# Designing a minibinder for an immunoglobulin V-set domain

The target is an immunoglobulin V-set domain-containing protein from Catarrhini. Its site is a face of beta strands bearing hydrophobic side chains, bordered by a short helix and loops with charged residues.

Target sequence: MGPLSASLLIFWNSPTTAQVTIEAQPTKVSEGKDVLLLVHNLPKNIAGYIWYKGQIMDLQHYITAYTTDTEMILFGPAYSGRETVYSNASLLIQSVTKNDTGSYTIQIIKRGHRTEGVTGHYTLY

Starting binder, 66 residues and mostly helical: MKKLIEELKEKFEEYLKEKGSYFKQPYSEDMLEIIFELFLNDNNLIKIVEPYKEEIFEAFKSIFLQ

Predicted starting complex, target first:
């Protein structure tokens, strides 16, 4: 049952990924204006949300997070001071600049689930 | 399983030493979920721990929540 058995277990249990959808309001934003990234199709039993700048979900790209049980907002290394996450997962970006353009990723953290990741992606222009 | 959990515990403690300024104590259960996910992402551990993730996280709760 050595390394082969462990490898088979990992391979056999590969996760499926579900996606939420993200809608920007306004759909097109001018520099200096605010944009709200709304999240649709949120699953149940959520521990929290993590927003990232870009498509890579790691600490370096981590902007801000929300905890459901304490309703706390956490700030990461990519936080610019102009982002706010809400209880419904939406992300407000105030006074948009050219540096705010590009990809955004949300990771939905579900309690107790082990086989399905839930993410959403949006590209701000 | 015990050996994997102990190895992950040690790595997680190092992660908290290096990155813990972004995570204020005391931790809630949901905050620990968030930190755990960031830890797994940063270390490319998602696929390795996935079949055991619930058991590992339950162990982490007993260790890191006060």

All structures and binding outcomes here come from computation, and none from experiment. Each variant is made by mutating the baseline, the best binder so far, and is compared with it.

## Along helix 2

Which better describes the D42->T variant: a stronger binder than the baseline, or a weaker one? Neither; it is predicted to bind about equally. Both residues rest against target L59 and hydrogen-bond to its backbone. Threonine removes a negative charge near target D58, but that brings no clear gain, so the baseline stays.

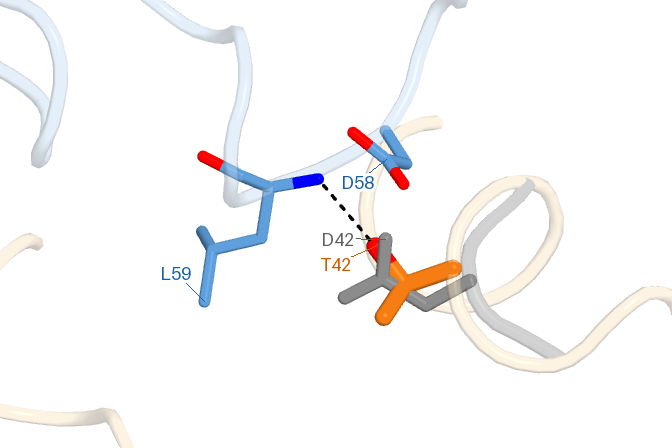
D42->T beside target D58 and L59, with the old side chain gray, the new one orange and target residues blue. Here and below, any dashes link polar atoms that lie close in one sampled model; only those that persist from model to model count as bonds in the text.

Does D30->Y + E33->V compromise recognition of the target? Yes, predicted recognition suffers. Binder D30 forms a salt bridge with target R111, while tyrosine offers it a hydrogen bond and packing. V33 contacts target I109 and H113 instead of A47, and binder I34 loses target T67. The bulky ring may unsettle the helix, though neither mutation is isolated.

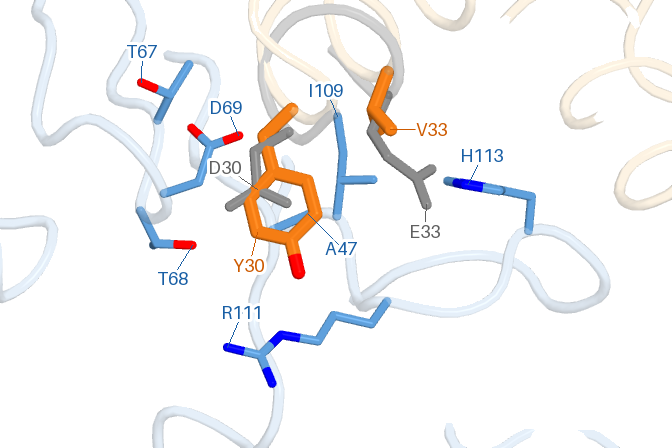
D30->Y + E33->V near target A47, D69, I109, R111 and H113.

What happens to binding with D30->S? Very little, in the prediction, and the baseline stays. Serine gives up the salt bridge but hydrogen-bonds to target R111, D69 and the backbone of A47. It also removes a like charge beside target D69, so gains and losses may cancel.

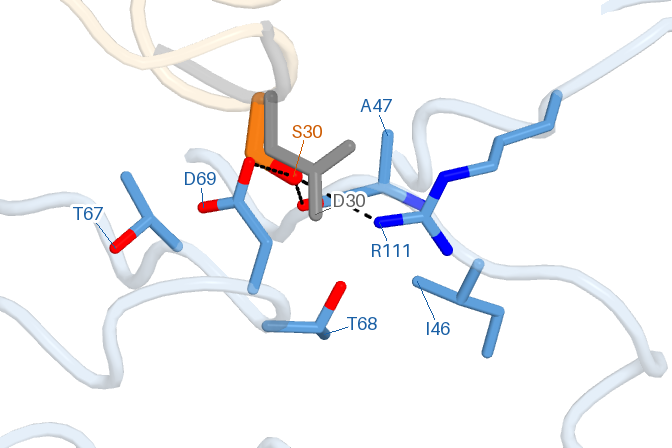
D30->S among target A47, T67, D69 and R111.

True or false: I34->L + L38->I makes a weaker binder. True, predicted binding weakens. Position 34 exchanges target I50, A65 and T67 for G48 and I109, while position 38 loses target Y52 and Y62 and picks up L59. Both mutations preserve size and hydrophobicity, which suggests that this patch is sensitive to where a side chain branches.

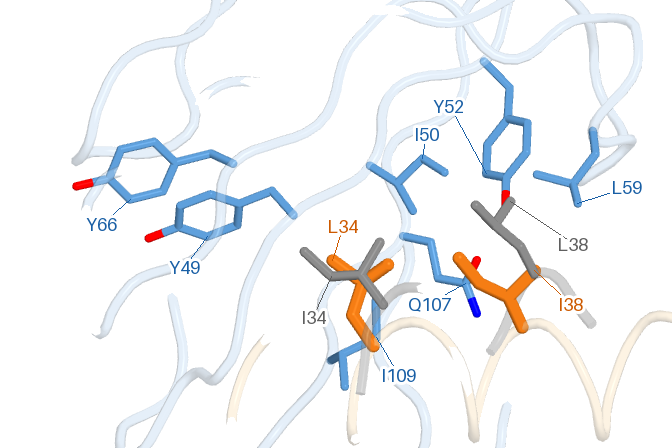
I34->L + L38->I facing target I50, Y52, L59 and I109.

Is E33->F + P51->D a stronger binder than the baseline, or a weaker one? Neither; computed binding is about the same, and the pair is set aside. Position 33 trades contact with target A47 for I109, plausibly an even exchange. Binder position 51, in a loop, has no lasting contact in either form.

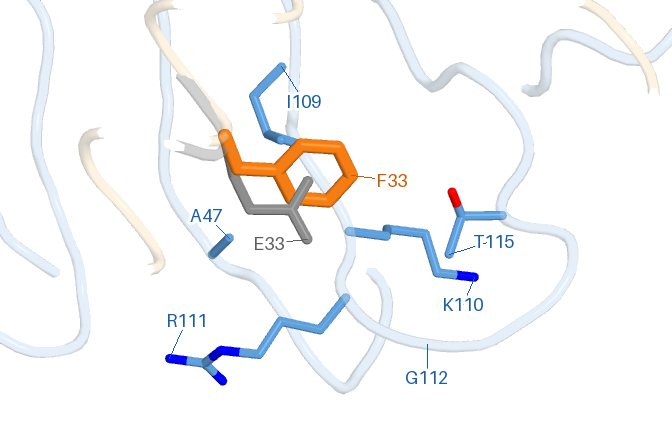
E33->F near target A47 and I109.

Does E33->G compromise recognition? No, predicted recognition improves, and this becomes the baseline. Glutamate lies against target A47, whereas glycine only grazes target I109 and H113. These contacts do not explain the gain, particularly as glycine usually destabilizes a helix.

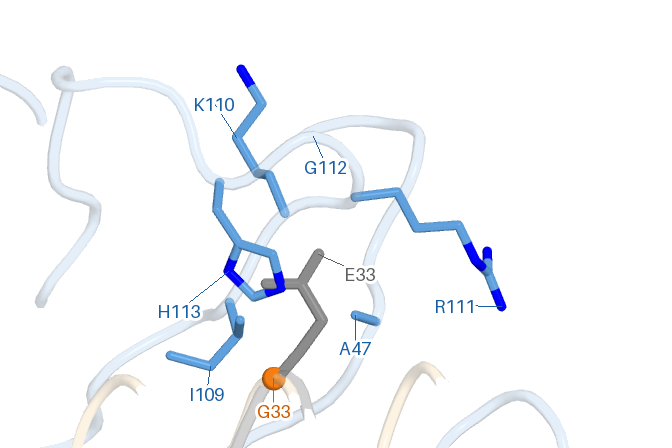
E33->G near target A47, I109 and H113.

## The flanking helices

What happens to binding if we go with F57->H? It is predicted to get much weaker. Binder F57, in helix 4, leans on target H113, while histidine makes no stable contact. The more polar ring may also disturb the binder's own packing, and a new contact between binder M31 and target M72 does not compensate.

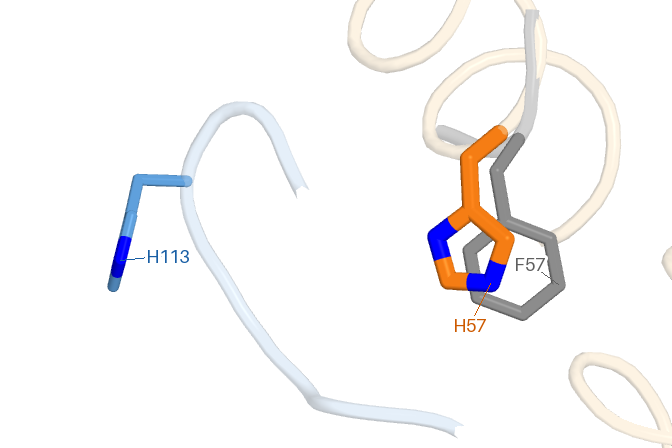
F57->H beside target H113.

True or false: Y15->F + E54->K weakens binding. False; predicted binding barely shifts, and the baseline stays. Binder F15 sits more firmly on target L59 than tyrosine does, while position 54 keeps a faint contact with target G112 but loses H113 and R114. Binder E29 loses its backbone hydrogen bond to target D69, and binder L38 loses target L59, perhaps offsetting any gain.

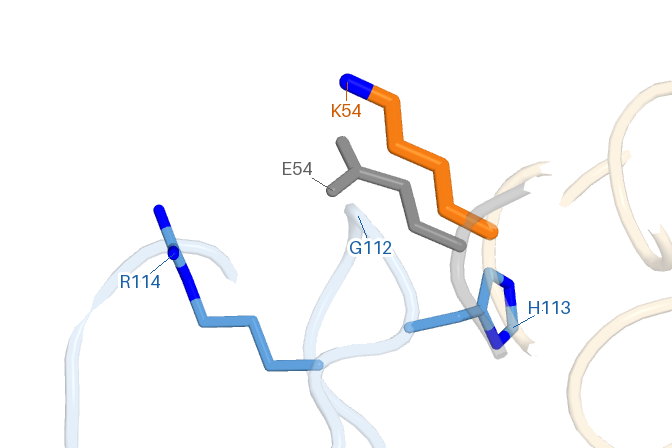
E54->K near target G112, H113 and R114.

Which describes Y22->V + F57->N: stronger than the baseline, or weaker? Far weaker in the prediction, with no reliable bound arrangement. In the baseline, binder Y22 covers target L59, G76 and P77, and binder F57 meets target H113. Losing both rings probably removes support from both flanks, but their shares cannot be separated.

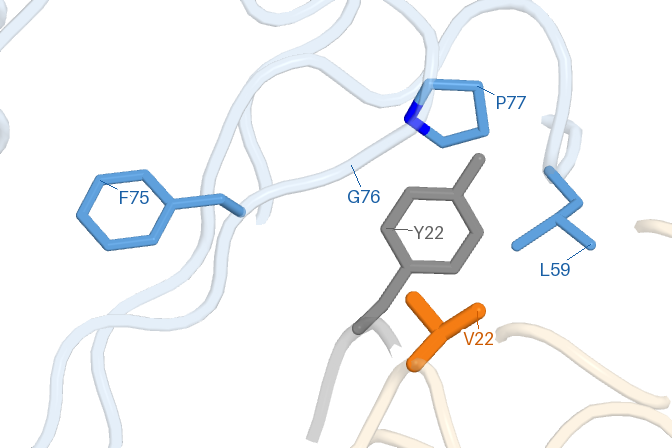
Y22->V near target L59, G76 and P77.

## Helix 2 and its neighbors

Does S28->M + G33->F + E37->N compromise recognition? Yes, severely in the model, which cannot place the binder with confidence. Methionine lacks the hydroxyl of binder S28, which hydrogen-bonds to target D69. Asparagine may be too short to reach target Q107 and I109 as binder E37 does. Phenylalanine at 33 is tolerated in an earlier variant, so the other two mutations are likelier causes.

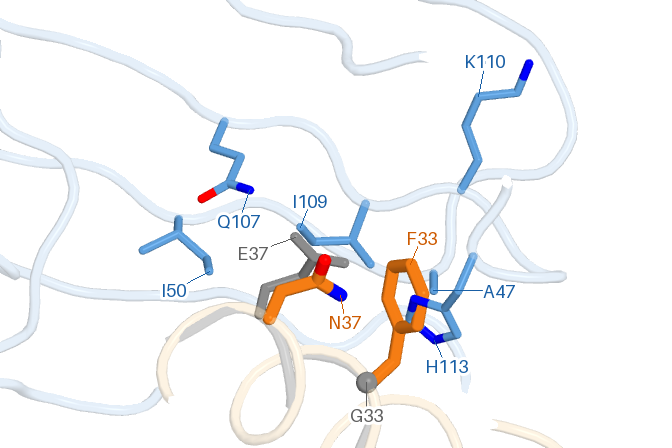
G33->F + E37->N overlaid on the baseline pose, near target A47, Q107 and I109.

What happens to binding with K19->N + D30->S? It is predicted to improve, and both mutations join the baseline. Binder N19 keeps lysine's contact with target L59. Serine at 30 again replaces a like charge beside target D69 with hydrogen bonding to that residue and the backbone of target A47. Since D30->S alone is neutral in the starting design, the gain may depend on binder N19, G33 or the combination.

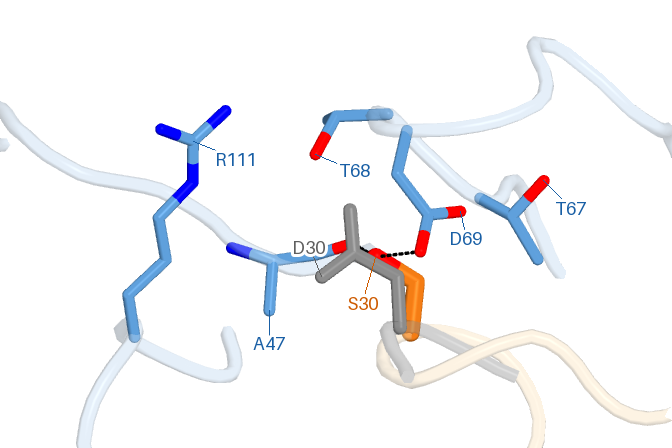
D30->S beside target A47, T67, D69 and R111.

True or false: Y15->F + D42->T + E54->K makes a weaker binder. False, it is predicted to be stronger, and all three are carried forward. Binder T42 keeps its hold on target L59 without a like charge near target D58. Position 15 still only brushes target L59, and position 54 loses its faint contacts.

Elsewhere, binder K24 gains target M72 and binder M31 gains target T67 and M72, while binder L38 and E50 lose target L59 and T115, respectively. These mutations are neutral in earlier variants, so the benefit may come from a small shift in seating that depends on context.

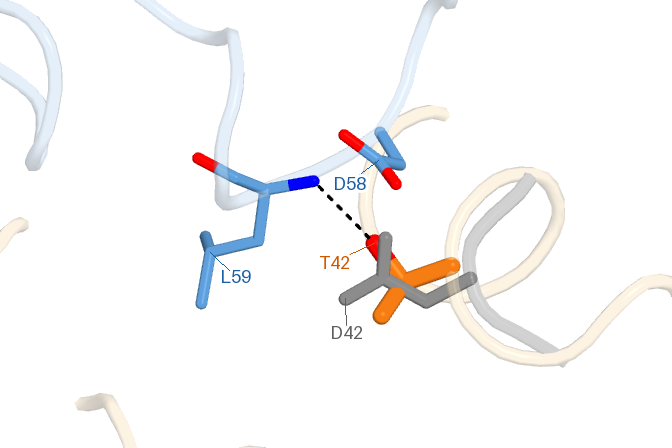
D42->T next to target D58 and L59.

Is S30->Y + I34->S stronger than the baseline, or weaker? Much weaker by prediction, and no dependable complex emerges. Binder I34 nestles among target I50, A65, T67, L74 and I109, a largely hydrophobic patch that serine is probably too small and polar to fill. Tyrosine at 30 may also disrupt the hydrogen bonds to target A47 and D69.

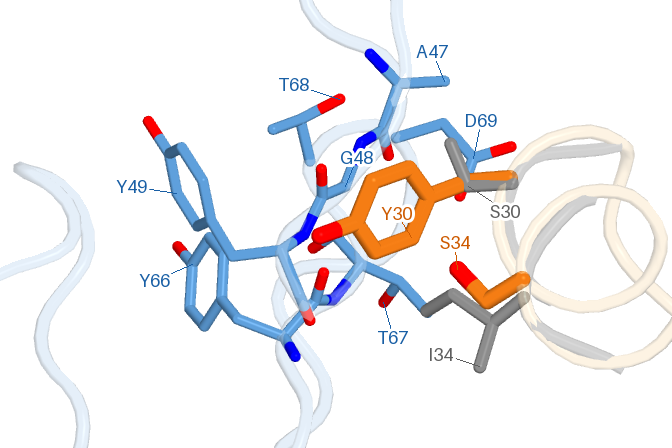
S30->Y + I34->S overlaid on the baseline pose, near target A47, T67 and D69.

Does F36->Q compromise recognition? Yes, modelled recognition is poorer. Neither residue keeps contact with the target, and binder F15 even gains target L59, so the contacts do not explain the loss. Phenylalanine may help hold the binder's helices together.

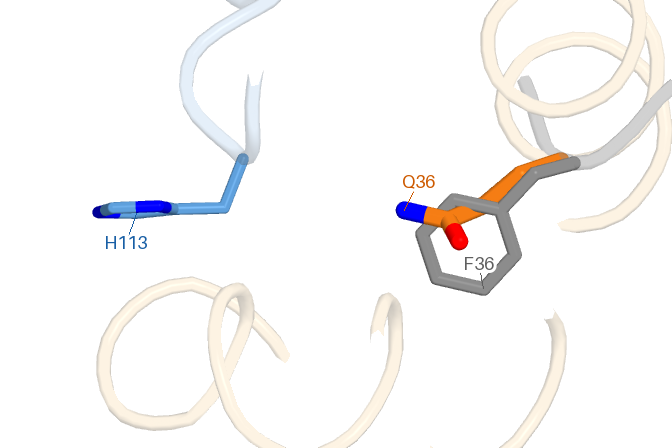
F36->Q shown with target H113.

What happens to binding with Y22->V + I46->W + K53->S? Predicted binding falls sharply. Valine at 22 keeps target P77 but loses L59 and G76. Tryptophan at 46 gains target T115, which position 53 skims in either form. Binder F15 and F23 settle onto target L59, but binder K24 and M31 lose target M72, and M31 also loses target T67. The missing tyrosine is a plausible cause, though it is never removed alone.

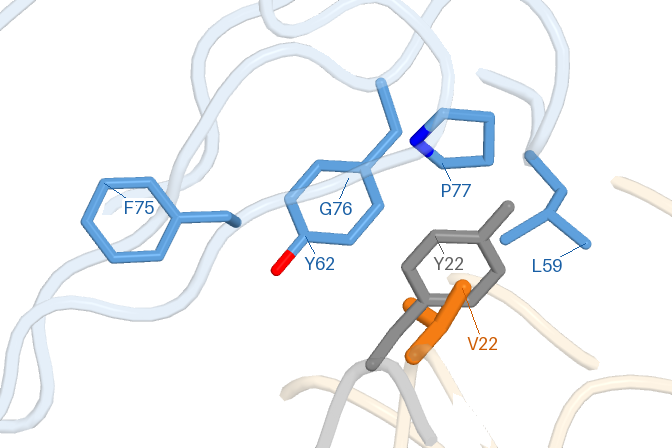
Y22->V facing target L59, G76 and P77.

True or false: S30->T + I34->V weakens binding. True, computed binding is weaker. Threonine stays against target A47, T67 and D69 but makes none of serine's hydrogen bonds, and binder S28 and E29 lose theirs to target D69. Valine retains only target I50 and I109. Even conservative mutations appear able to loosen this fit.

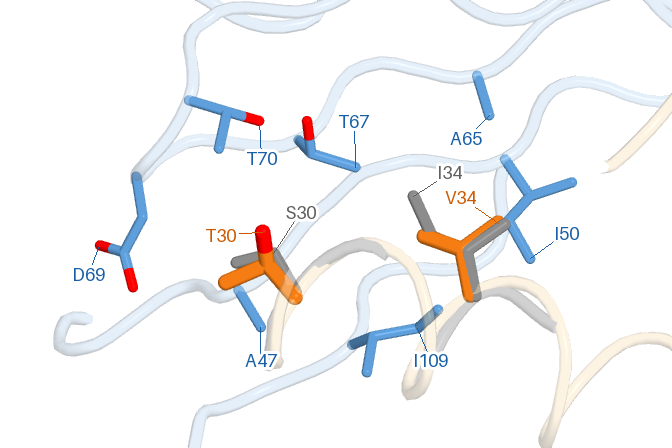
S30->T + I34->V among target A47, I50, T67, D69 and I109.

Which better describes K24->I + M31->R + E37->R: a stronger binder or a weaker one? A far weaker one in the prediction, with no trustworthy placement. In the baseline, binder K24 touches target M72, binder M31 lies on target T67, M72 and L74, and binder E37 hydrogen-bonds to target Q107. Long, charged arginines probably fit these uncharged surfaces poorly, though no single mutation can be blamed.

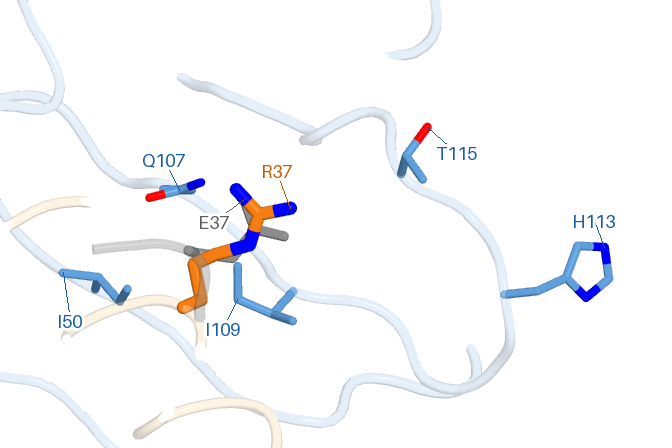
E37->R near target Q107, I109 and T115.

Does E50->Q compromise recognition? No, predicted recognition is essentially unaffected, and the baseline stays. This position in binder helix 3 has no persistent target contact before or after, so its charge seems to matter little.

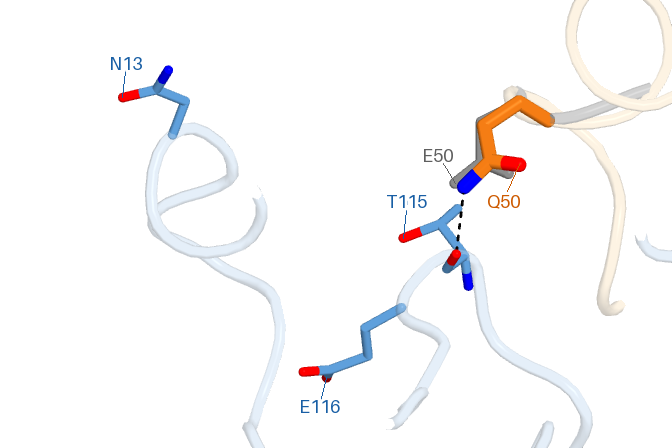
E50->Q shown with target N13, T115 and E116.

## The whole interface

The best design carries Y15->F + K19->N + D30->S + E33->G + D42->T + E54->K. It is predicted to bind far better than the starting design, with a confidently modelled interface.

Final sequence: MKKLIEELKEKFEEFLKENGSYFKQPYSESMLGIIFELFLNTNNLIKIVEPYKKEIFEAFKSIFLQ

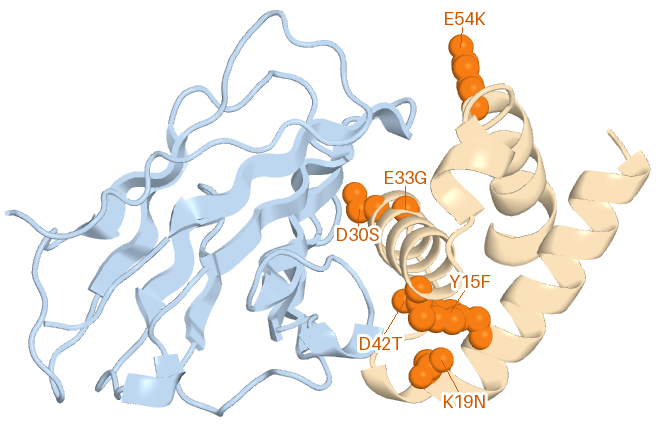
The final complex, with the target pale blue, the binder pale orange and side chains that differ from the start as orange spheres.

The predictions favor a binder whose helix 2 lays M31, I34 and L38 across the target's hydrophobic strands, with polar residues at either end. At one end, binder S28, S30 and the backbone of E29 hydrogen-bond to target D69. Toward the other, binder E37 and N41 bond to target Q107, N41 also engages target Y52 and M57, and binder T42 holds target L59.

Small, neutral hydroxyl side chains, serine at 30 and threonine at 42, suit the nearby target aspartates, although they appear in improved designs only alongside other mutations. Glycine is favored at binder position 33, as is keeping aromatic Y22, F36 and F57, even though F36 makes no steady contact.

The predictions argue against polar replacements at binder positions 36 and 57. On evidence from combined mutations, they also disfavor reshaping 34 and 38, shrinking 22, replacing E37, and placing tyrosine or threonine at 30 or arginine at 31.